# Nanobody interface design against an ABM domain-containing protein

The target is an ABM domain-containing protein from Pseudomonadota, and the sequence used here may be just one domain of it. The site is a mostly helical surface with a short loop at its edge, mixing hydrophobic, polar and charged side chains.

Target sequence: MWAVTRSIKFQNKLAKEAIINALKSRSKDMFQDGDMIIRAFTNVTENSIEIFHLFKNKEYVNKQRAGWTNQFWQDIREMGGTVSFTEGECEVEYSPRIDLKDFSKIE

Starting nanobody (VHH) sequence: QVQLQESGGGTVQPGGSLKLSCSAAPELFKRFKAMGWFRQAPGQEREFVAGIILRYDITYYADSVKGRFTISRDNAMNAVYLQMNSVKAEDTAVYYCAAAGRLGIYGVEESFDYWGQGTQVTVSS

Predicted complex (target, then binder):
């Protein structure tokens, strides 16, 4: 598995809300194609976020970087935001008390 | 020499609907990266209403209109629209279309370089 984590600072709350909503509106296609397994949004400050992506493998990530996805992150910078990222091979562990289909119900 | 042409303004009852349009010449429209709507009521400062980032169809709204207004675009008509639903008396204003050939700070009037002349919307019984 391959993980990509992006750290984003926005110039205002309106930009943060708009970009998060846009990313969430595209989630169905990302999951449905089987390339994205997990996405998590961490609200770091009122104007910043950290986005964790888990992909099946690096090949999908490399194809998306060669396409329009890199332009999207550059456009955030043009709008006065900052974007950085880290990535690597990812080994996943999870609680034996959880069914991943019912993640919100942890006992 | 109006570069942006607004239309669709008029009188509407509270709770009603109205659709505003904004168009530009094709050569100008293809250079736009962002478009939006602002409004100004008598004695008030101009305020942001809604905007769109054209490359991605990313839409964003002032809190006062969220859930009631929708911005959209039509590339074949070189136009953007503001669908106004569930209108209130507070929505009475002159509505201005705005555009930019660059990306700027969301909801900030200074980020827009092109402006229409405005169209009046009046919400009254």
């Amino acid at each position: 598995m391959w993980a990509v984590t992006r750290s984003i600072k926005f110039q205002n709350k309106l930009a943060k809300e708009a970009i998060i909503n846009a990313l969430k509106s595209r989630s169905k296609d990302m999951f449905q194609d089987g390339d994205m397994i997990i996405r998590a949004f961490t609200n770091v400050t009122e104007n910043s976020i950290e986005i964790f992506h888990l992909f099946k493998n690096k090949e999908y990530v490399n194809k998306q970087r060669a396409g329009w996805t890199n332009q999207f992150w550059q456009d955030i910078r043009e709008m006065g935001g900052t974007v950085s990222f880290t990535e690597g091979e990812c080994e996943v562990e999870y609680s034996p008390r959880i069914d991943l289909k019912d993640f919100s119900k942890i006992e | 020499q109006v570069q942006l042409q607004e239309s669709g303004g008029g009188t509407v009852q509270p709770g009603g609907s109205l659709k505003l349009s904004c168009s530009a010449a094709p050569e100008l429209f293809k250079r736009f990266k962002a478009m939006g709507w602002f409004r100004q009521a008598p004695g008030q400062e101009r305020e942001f209403v809604a905007g769109i980032i054209l490359r991605y169809d990313i839409t964003y709204y002032a809190d006062s209109v969220k859930g009631r207004f929708t911005i959209s675009r039509d590339n074949a008509m070189n136009a953007v629209y503001l669908q106004m639903n569930s209108v209130k008396a507070e929505d009475t204003a002159v509505y201005y279309c705005a555009a930019a050939g660059r990306l700027g700070i969301y909801g900030v009037e200074e980020s827009f370089d092109y402006w229409g002349q405005g169209t009046q919307v009046t919400v009254s019984s």

Residues are numbered sequentially along each chain, not by an antibody scheme. All structures are computer models, and their effects on binding are predicted rather than measured. Each mutant is built from and compared with the template, meaning the best design so far.

## 1. L103R

Leu103, in the binder's CDR3, rests against the target's Asp75, Glu78 and Met79. With arginine there, the nanobody is predicted to bind more weakly, and the swap is dropped. The model finds no reliable binding arrangement. Although two neighbors are acidic, a positive charge may be a poor substitute for leucine's nonpolar contact with the methionine.

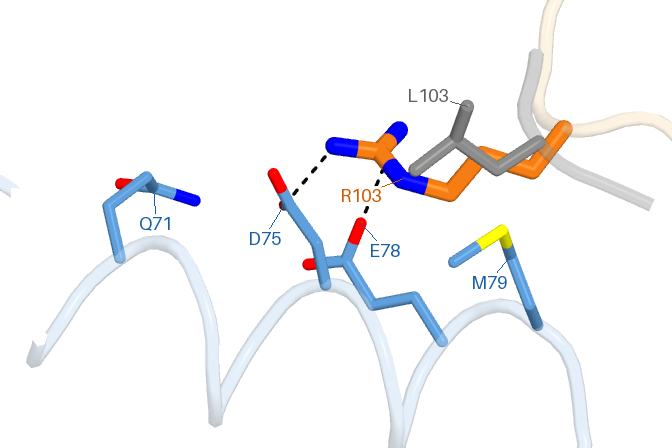
L103R beside target Gln71, Asp75, Glu78 and Met79, with the old side chain in gray, the new one in orange and target residues in blue. Throughout, dashed lines are the polar contacts of just the one model drawn; a bond that most other predictions lack is treated as absent in the text.

## 2. I58N+Y60R+L103F

In CDR2, Ile58 lies on the target's Ala18 and Ala22, and Tyr60 on Leu14 and Ala18; Leu103 meets Asp75, Glu78 and Met79. This mutant scores far below the template and has no dependable docked structure. Putting polar groups over the alanines and leucine is a plausible cause, but the three swaps cannot be separated here.

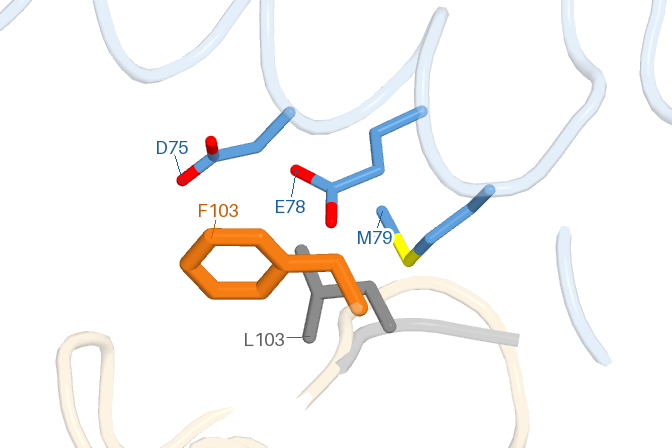
L103F near target Asp75, Glu78 and Met79, with the mutant overlaid on the template's pose.

## 3. I58Y

This swap changes only Ile58, the contact with target Ala18 and Ala22. It is predicted to impair binding severely, and the nanobody's placement becomes uncertain. Small alanines let a partner approach a helix closely, so there may be too little room for a tyrosine ring.

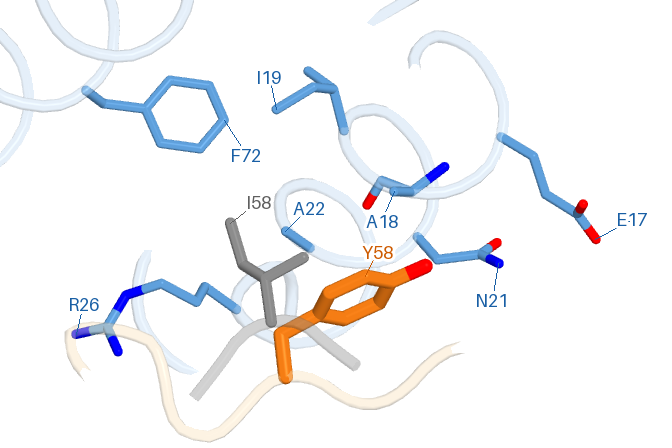
I58Y with nearby target residues, including Ala18, Ile19, Ala22 and Phe72.

## 4. R55N

Arg55 in CDR2 leans on the target's Gln71 and forms a salt bridge with Asp75. The asparagine mutant scores level with the template, which stays in place. Asn55 only grazes Asp75, suggesting that the salt bridge adds little, perhaps because water solvates both charges well when they are apart.

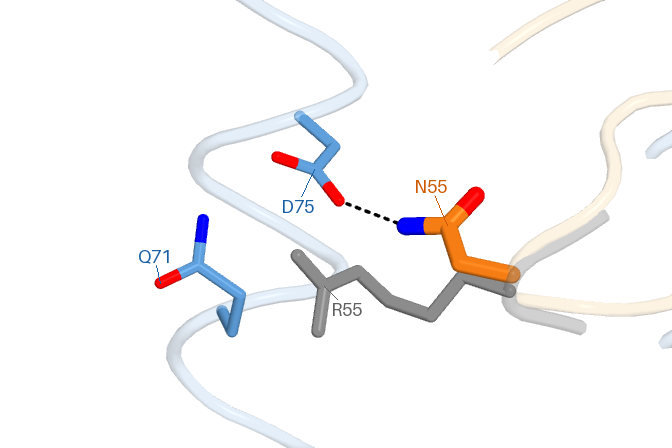
R55N next to target Gln71 and Asp75.

## 5. E109R

Glu109 in CDR3 has no consistent contact with the target. Reversing its charge leaves predicted binding essentially unchanged, and the swap is not kept. Arg109 does not engage the target either, so charge at this position seems to matter little.

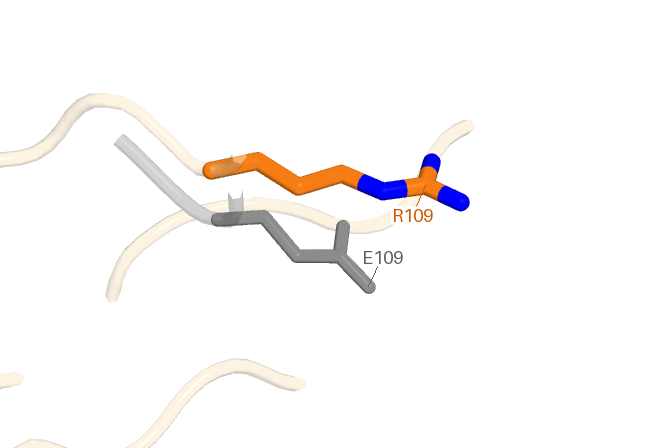
E109R, with no target residue close enough to be drawn.

## 6. K33T

Lys33 in CDR1 makes a salt bridge with the target's Glu78. Threonine scores about the same, and the template keeps its lysine. The shorter, neutral side chain makes no lasting target contact, so this ion pair also looks dispensable.

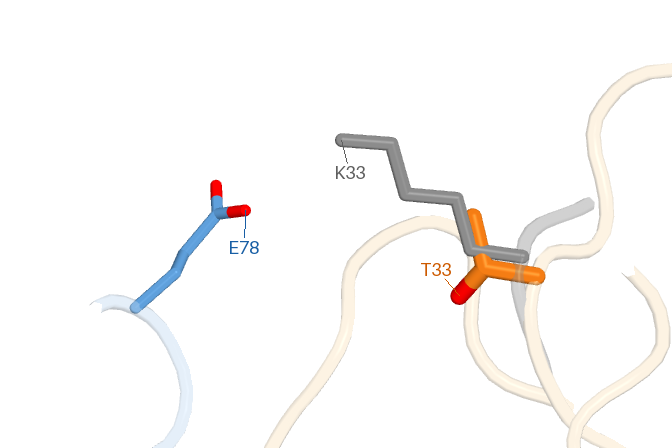
K33T beside target Glu78.

## 7. R55A

Alanine replaces Arg55, the partner of target Gln71 and Asp75. Predicted binding hardly moves, and the template is unchanged. Ala55 loses both contacts, which agrees with the asparagine mutant: the interface apparently does not depend on this arginine.

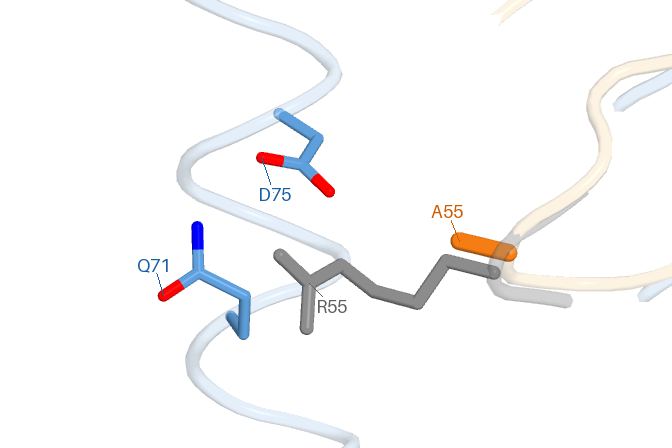
R55A near target Gln71 and Asp75.

## 8. L103Y

Tyrosine takes the place of Leu103 against target Asp75, Glu78 and Met79. The mutant scores on a par with the template and is not adopted. Tyr103 keeps all three contacts and adds a hydrogen bond to Asp75, while the binder's Asp63 no longer sits near the like-charged target Glu17. Neither change brings a net benefit. Taken with L103R, this suggests that position 103 accepts a larger side chain if it is uncharged and offers a nonpolar face.

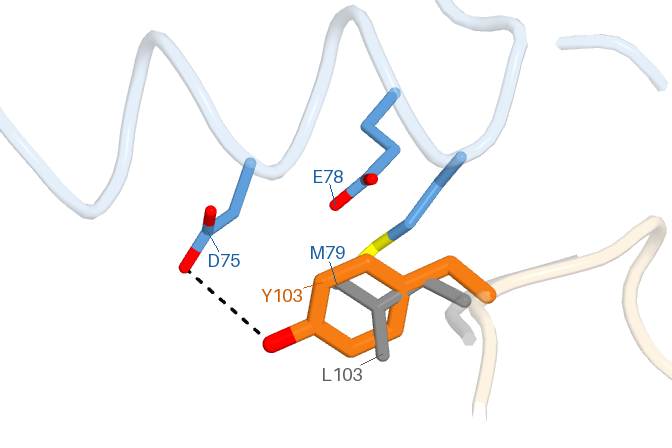
L103Y against target Asp75, Glu78 and Met79.

## 9. Y106I

Tyr106 in CDR3 touches the target's Leu14, Ala15, Ala18 and Met79, and its backbone hydrogen-bonds to Asn12. The isoleucine mutant is predicted to bind much more tightly and becomes the template. Ile106 retains the backbone bond and the contacts with Leu14, Ala15 and Met79, but no longer reaches Ala18. A compact aliphatic side chain probably fits this hydrophobic patch better than a long ring with a polar tip.

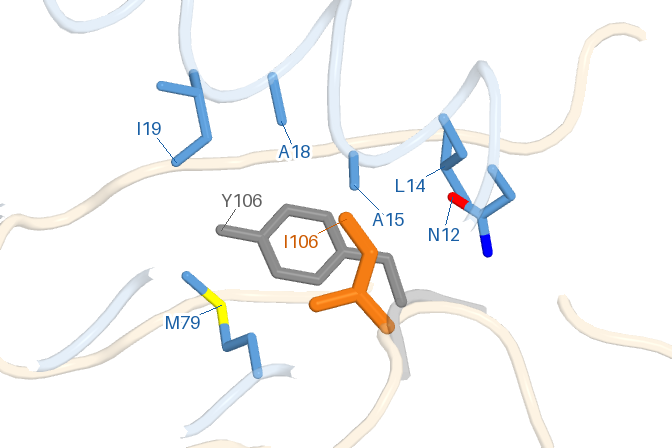
Y106I among target Asn12, Leu14, Ala15, Ala18, Ile19 and Met79.

## 10. R102K

Arg102 in CDR3 just brushes the target's Glu78. Lysine makes no appreciable difference to predicted binding and is not carried forward. It keeps both the positive charge and the marginal contact, so little changes at the interface.

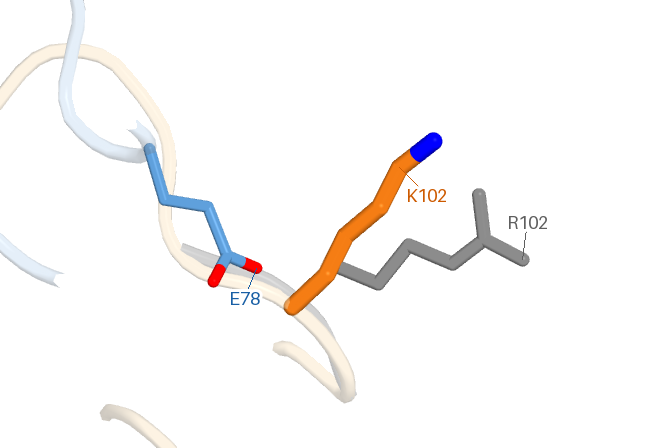
R102K near target Glu78.

## 11. Y56F

Tyr56 in CDR2 sits against the target's Trp68, Phe72 and Asp75, and hydrogen-bonds to Asp75 and to the backbone of Gln71 and Phe72. Removing its hydroxyl is predicted to improve binding, so Phe56 joins the template. The ring now lies on Trp68, Gln71 and Phe72, and the residue's backbone bonds to target Arg26. The hydroxyl's bonds may not have repaid the cost of taking it out of water, or may have held the ring in a less favorable position.

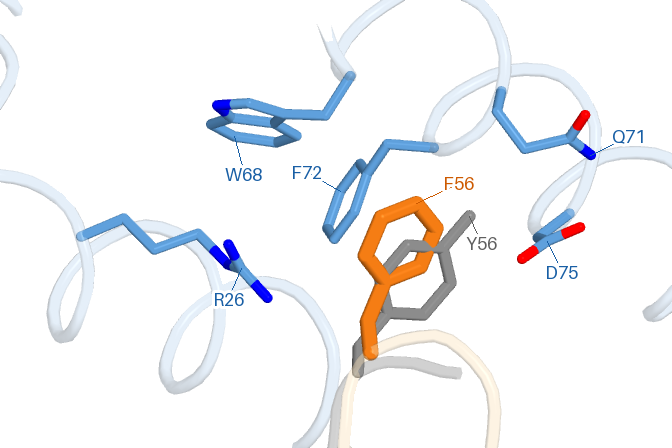
Y56F with target Arg26, Trp68, Gln71, Phe72 and Asp75.

## 12. V108L

Val108 in CDR3 makes no persistent target contact. The leucine mutant scores much like the template, and valine stays. Leu108 also remains clear of the target, so its extra carbon has nothing there to bury against.

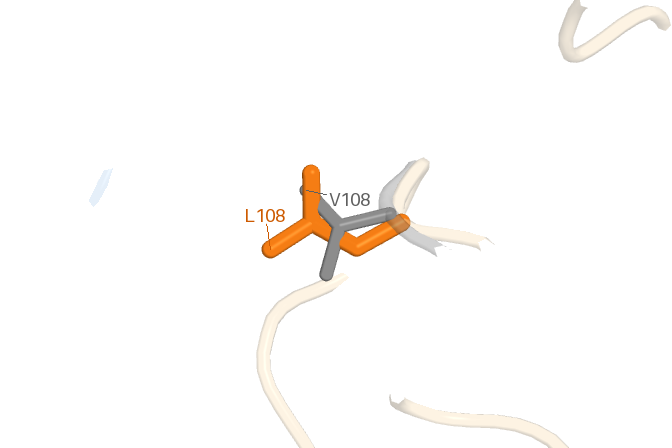
V108L, with no target residue near enough to show.

## 13. F56V

Phe56 contacts target Trp68, Gln71 and Phe72, with a backbone bond to Arg26. With valine, the nanobody is predicted to bind far more weakly, and the swap is discarded. Only the backbone bond survives. Valine is hydrophobic but apparently too short to reach the target's aromatic pair.

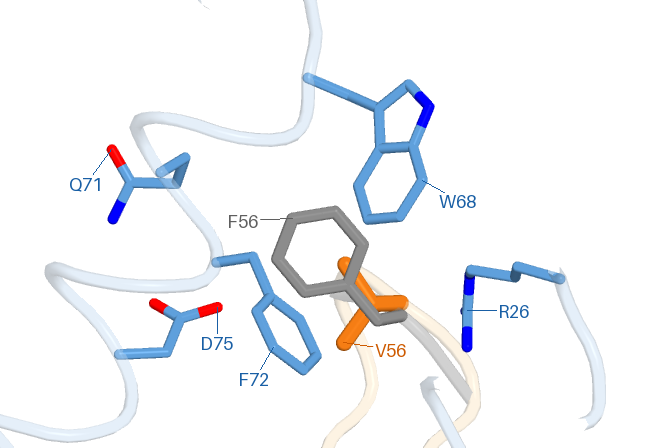
F56V beside target Arg26, Trp68, Gln71, Phe72 and Asp75.

## 14. F32L+I53L+S111G

In the current template, Ile53 in CDR2 touches the target's Met79, while Phe32 in CDR1 and Ser111 in CDR3 have no stable target contacts. The triple mutant scores above the template and replaces it, carrying all three swaps forward. Leu53 still touches Met79, and the other two positions remain off the target. The contacts do not explain the gain. A subtler fit or altered loop shape could contribute, but no single swap can be credited.

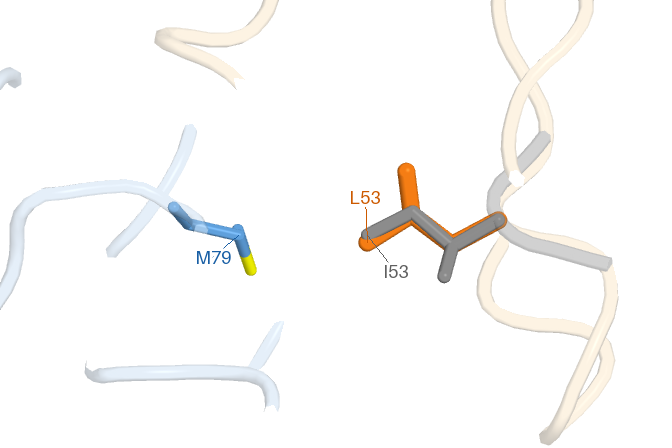
I53L next to target Met79.

## 15. F56Y

This swap restores the hydroxyl on Phe56, which rests on target Trp68, Gln71 and Phe72. The mutant scores far below the template and is set aside. Tyr56 recovers its contact with Asp75 and its hydrogen bonds to that residue and to the Gln71 and Phe72 backbone. Phenylalanine is thus favored in two backgrounds, supporting the idea that these polar bonds cost more than they return.

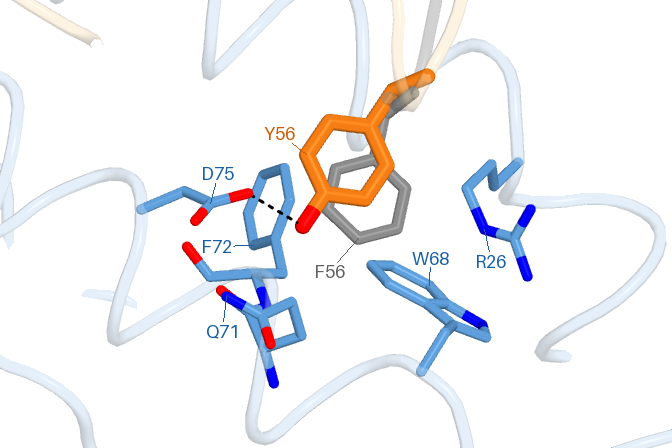
F56Y with target Arg26, Trp68, Gln71, Phe72 and Asp75.

## 16. L28Y+F56Y+I106M

Leu28 in CDR1 has no regular target contact. Phe56 lies on target Trp68, Gln71 and Phe72, and Ile106 on Leu14, Ala15 and Met79. Together the swaps are predicted to impair binding, and none is kept.

Tyr28 stays off the target, and Tyr56 bonds to Asp75 and the Phe72 backbone. Met106 trades Leu14 for Ala18 while keeping the backbone bond to Asn12. F56Y alone could account for the loss. The drop is smaller here, so the other swaps may partly offset it, though their separate effects are unknown.

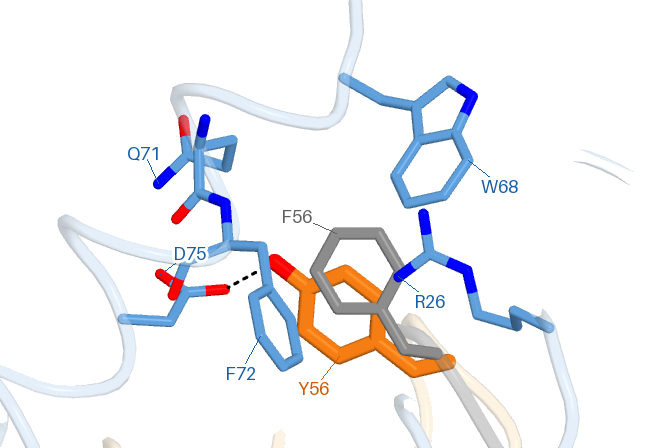
F56Y from this triple mutant, near target Arg26, Trp68, Gln71, Phe72 and Asp75.

## 17. F56L+T59I+L103I

Phe56 meets target Trp68, Gln71 and Phe72, and Thr59 in CDR2 skims Ala18. Leu103 touches Asp75, Glu78 and Met79, with a backbone bond to Glu78. This mutant is predicted to bind more weakly, so the template stands.

Leu56 gains a backbone bond to Arg26 but loses Trp68, and Ile59 still only skims Ala18. Ile103 keeps its packing without the backbone bond, and the binder's Leu53 loses target Met79. Reduced aromatic contact would fit the valine result at position 56, but any of these changes may contribute.

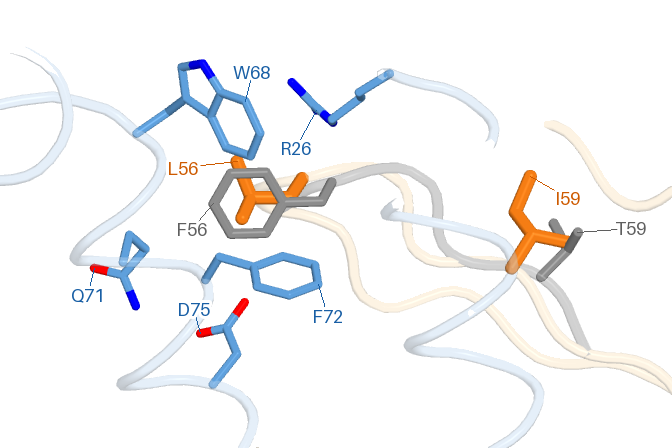
F56L and T59I, shown with target Arg26, Trp68, Gln71, Phe72 and Asp75.

## 18. Y60R

Tyr60 covers the target's Leu14 and Ala18. Arginine scores far below the template, and no trustworthy complex emerges. A flexible, charged side chain is probably a poor cover for this nonpolar surface, even with target Glu17 nearby. This swap may also have driven much of the loss in mutant 2.

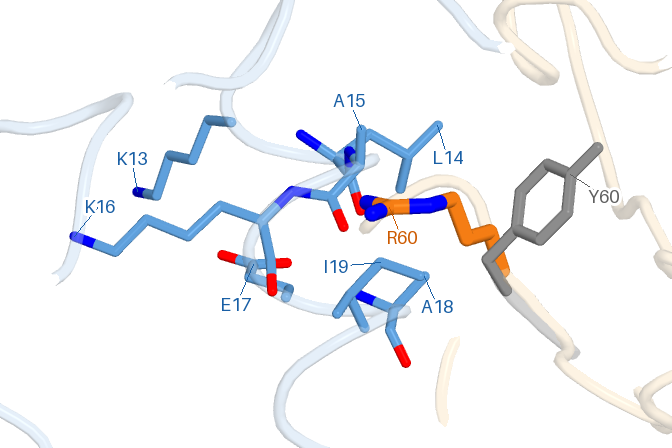
Y60R overlaid on the template's pose, near target residues including Leu14, Glu17 and Ala18.

## 19. L53R+Y60N+I106L

Leu53 touches target Met79, and Tyr60 touches Leu14 and Ala18. Ile106 contacts Leu14, Ala15 and Met79 and bonds to Asn12 through its backbone. The combination is predicted to impair binding heavily and is rejected. The model cannot place this mutant with confidence. Polar side chains at two hydrophobic contacts are a likely cause, and the effect of the conservative I106L cannot be judged separately.

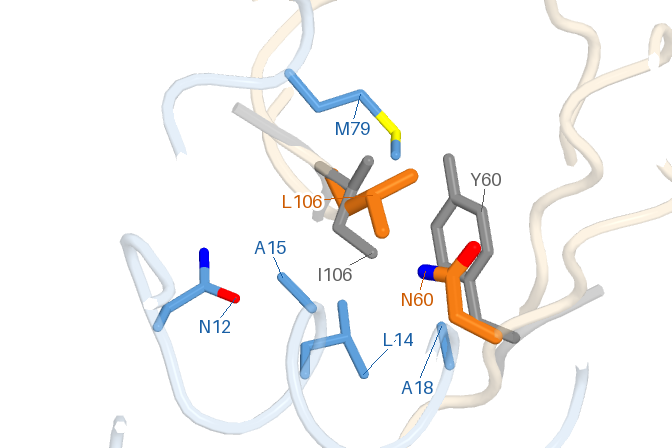
I106L and Y60N with target Asn12, Leu14, Ala15, Ala18 and Met79.

## The final design

Mutant 14 is the best design overall, carrying F32L+I53L+Y56F+Y106I+S111G relative to the start. It is predicted to bind much more tightly than the starting nanobody, and its interface is modelled with confidence.

Final sequence: QVQLQESGGGTVQPGGSLKLSCSAAPELFKRLKAMGWFRQAPGQEREFVAGILLRFDITYYADSVKGRFTISRDNAMNAVYLQMNSVKAEDTAVYYCAAAGRLGIIGVEEGFDYWGQGTQVTVSS

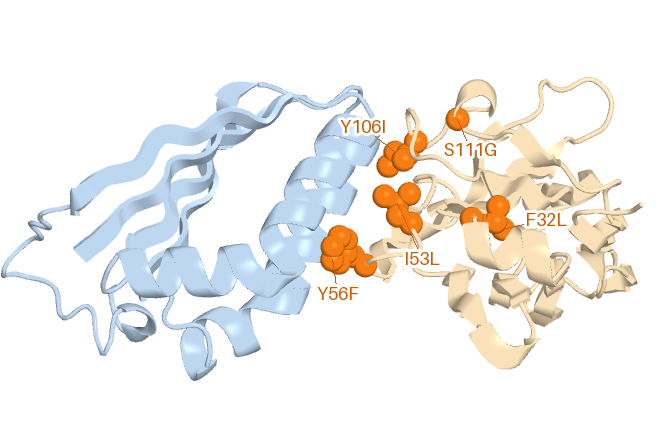
The final complex, with the target in pale blue, the binder in pale orange and side chains that differ from the start as orange spheres.

## What this target wants from a binder

The predictions favor closely fitted, largely nonpolar side chains on two parts of the site. On the target's Leu14, Ala15, Ala18, Ala22 and Met79, they favor compact isoleucines at binder positions 58 and 106 and a tyrosine at 60. On target Trp68 and Phe72, they favor phenylalanine at binder position 56, which offers an aromatic ring's reach without a hydroxyl. Binder position 103 takes leucine or tyrosine about equally well beside target Met79. Leu53 also touches that methionine, though its own contribution is untested.

The salt bridges from binder Lys33 and Arg55 each appear optional, and the swaps tried at 102, 108 and 109 make little difference. The predictions argue against arginine at 60 or 103, tyrosine at 56, 58 or 106, and a side chain as small as valine at 56. On this surface, they reward shape and hydrophobic fit more than additional hydrogen bonds or charge pairs.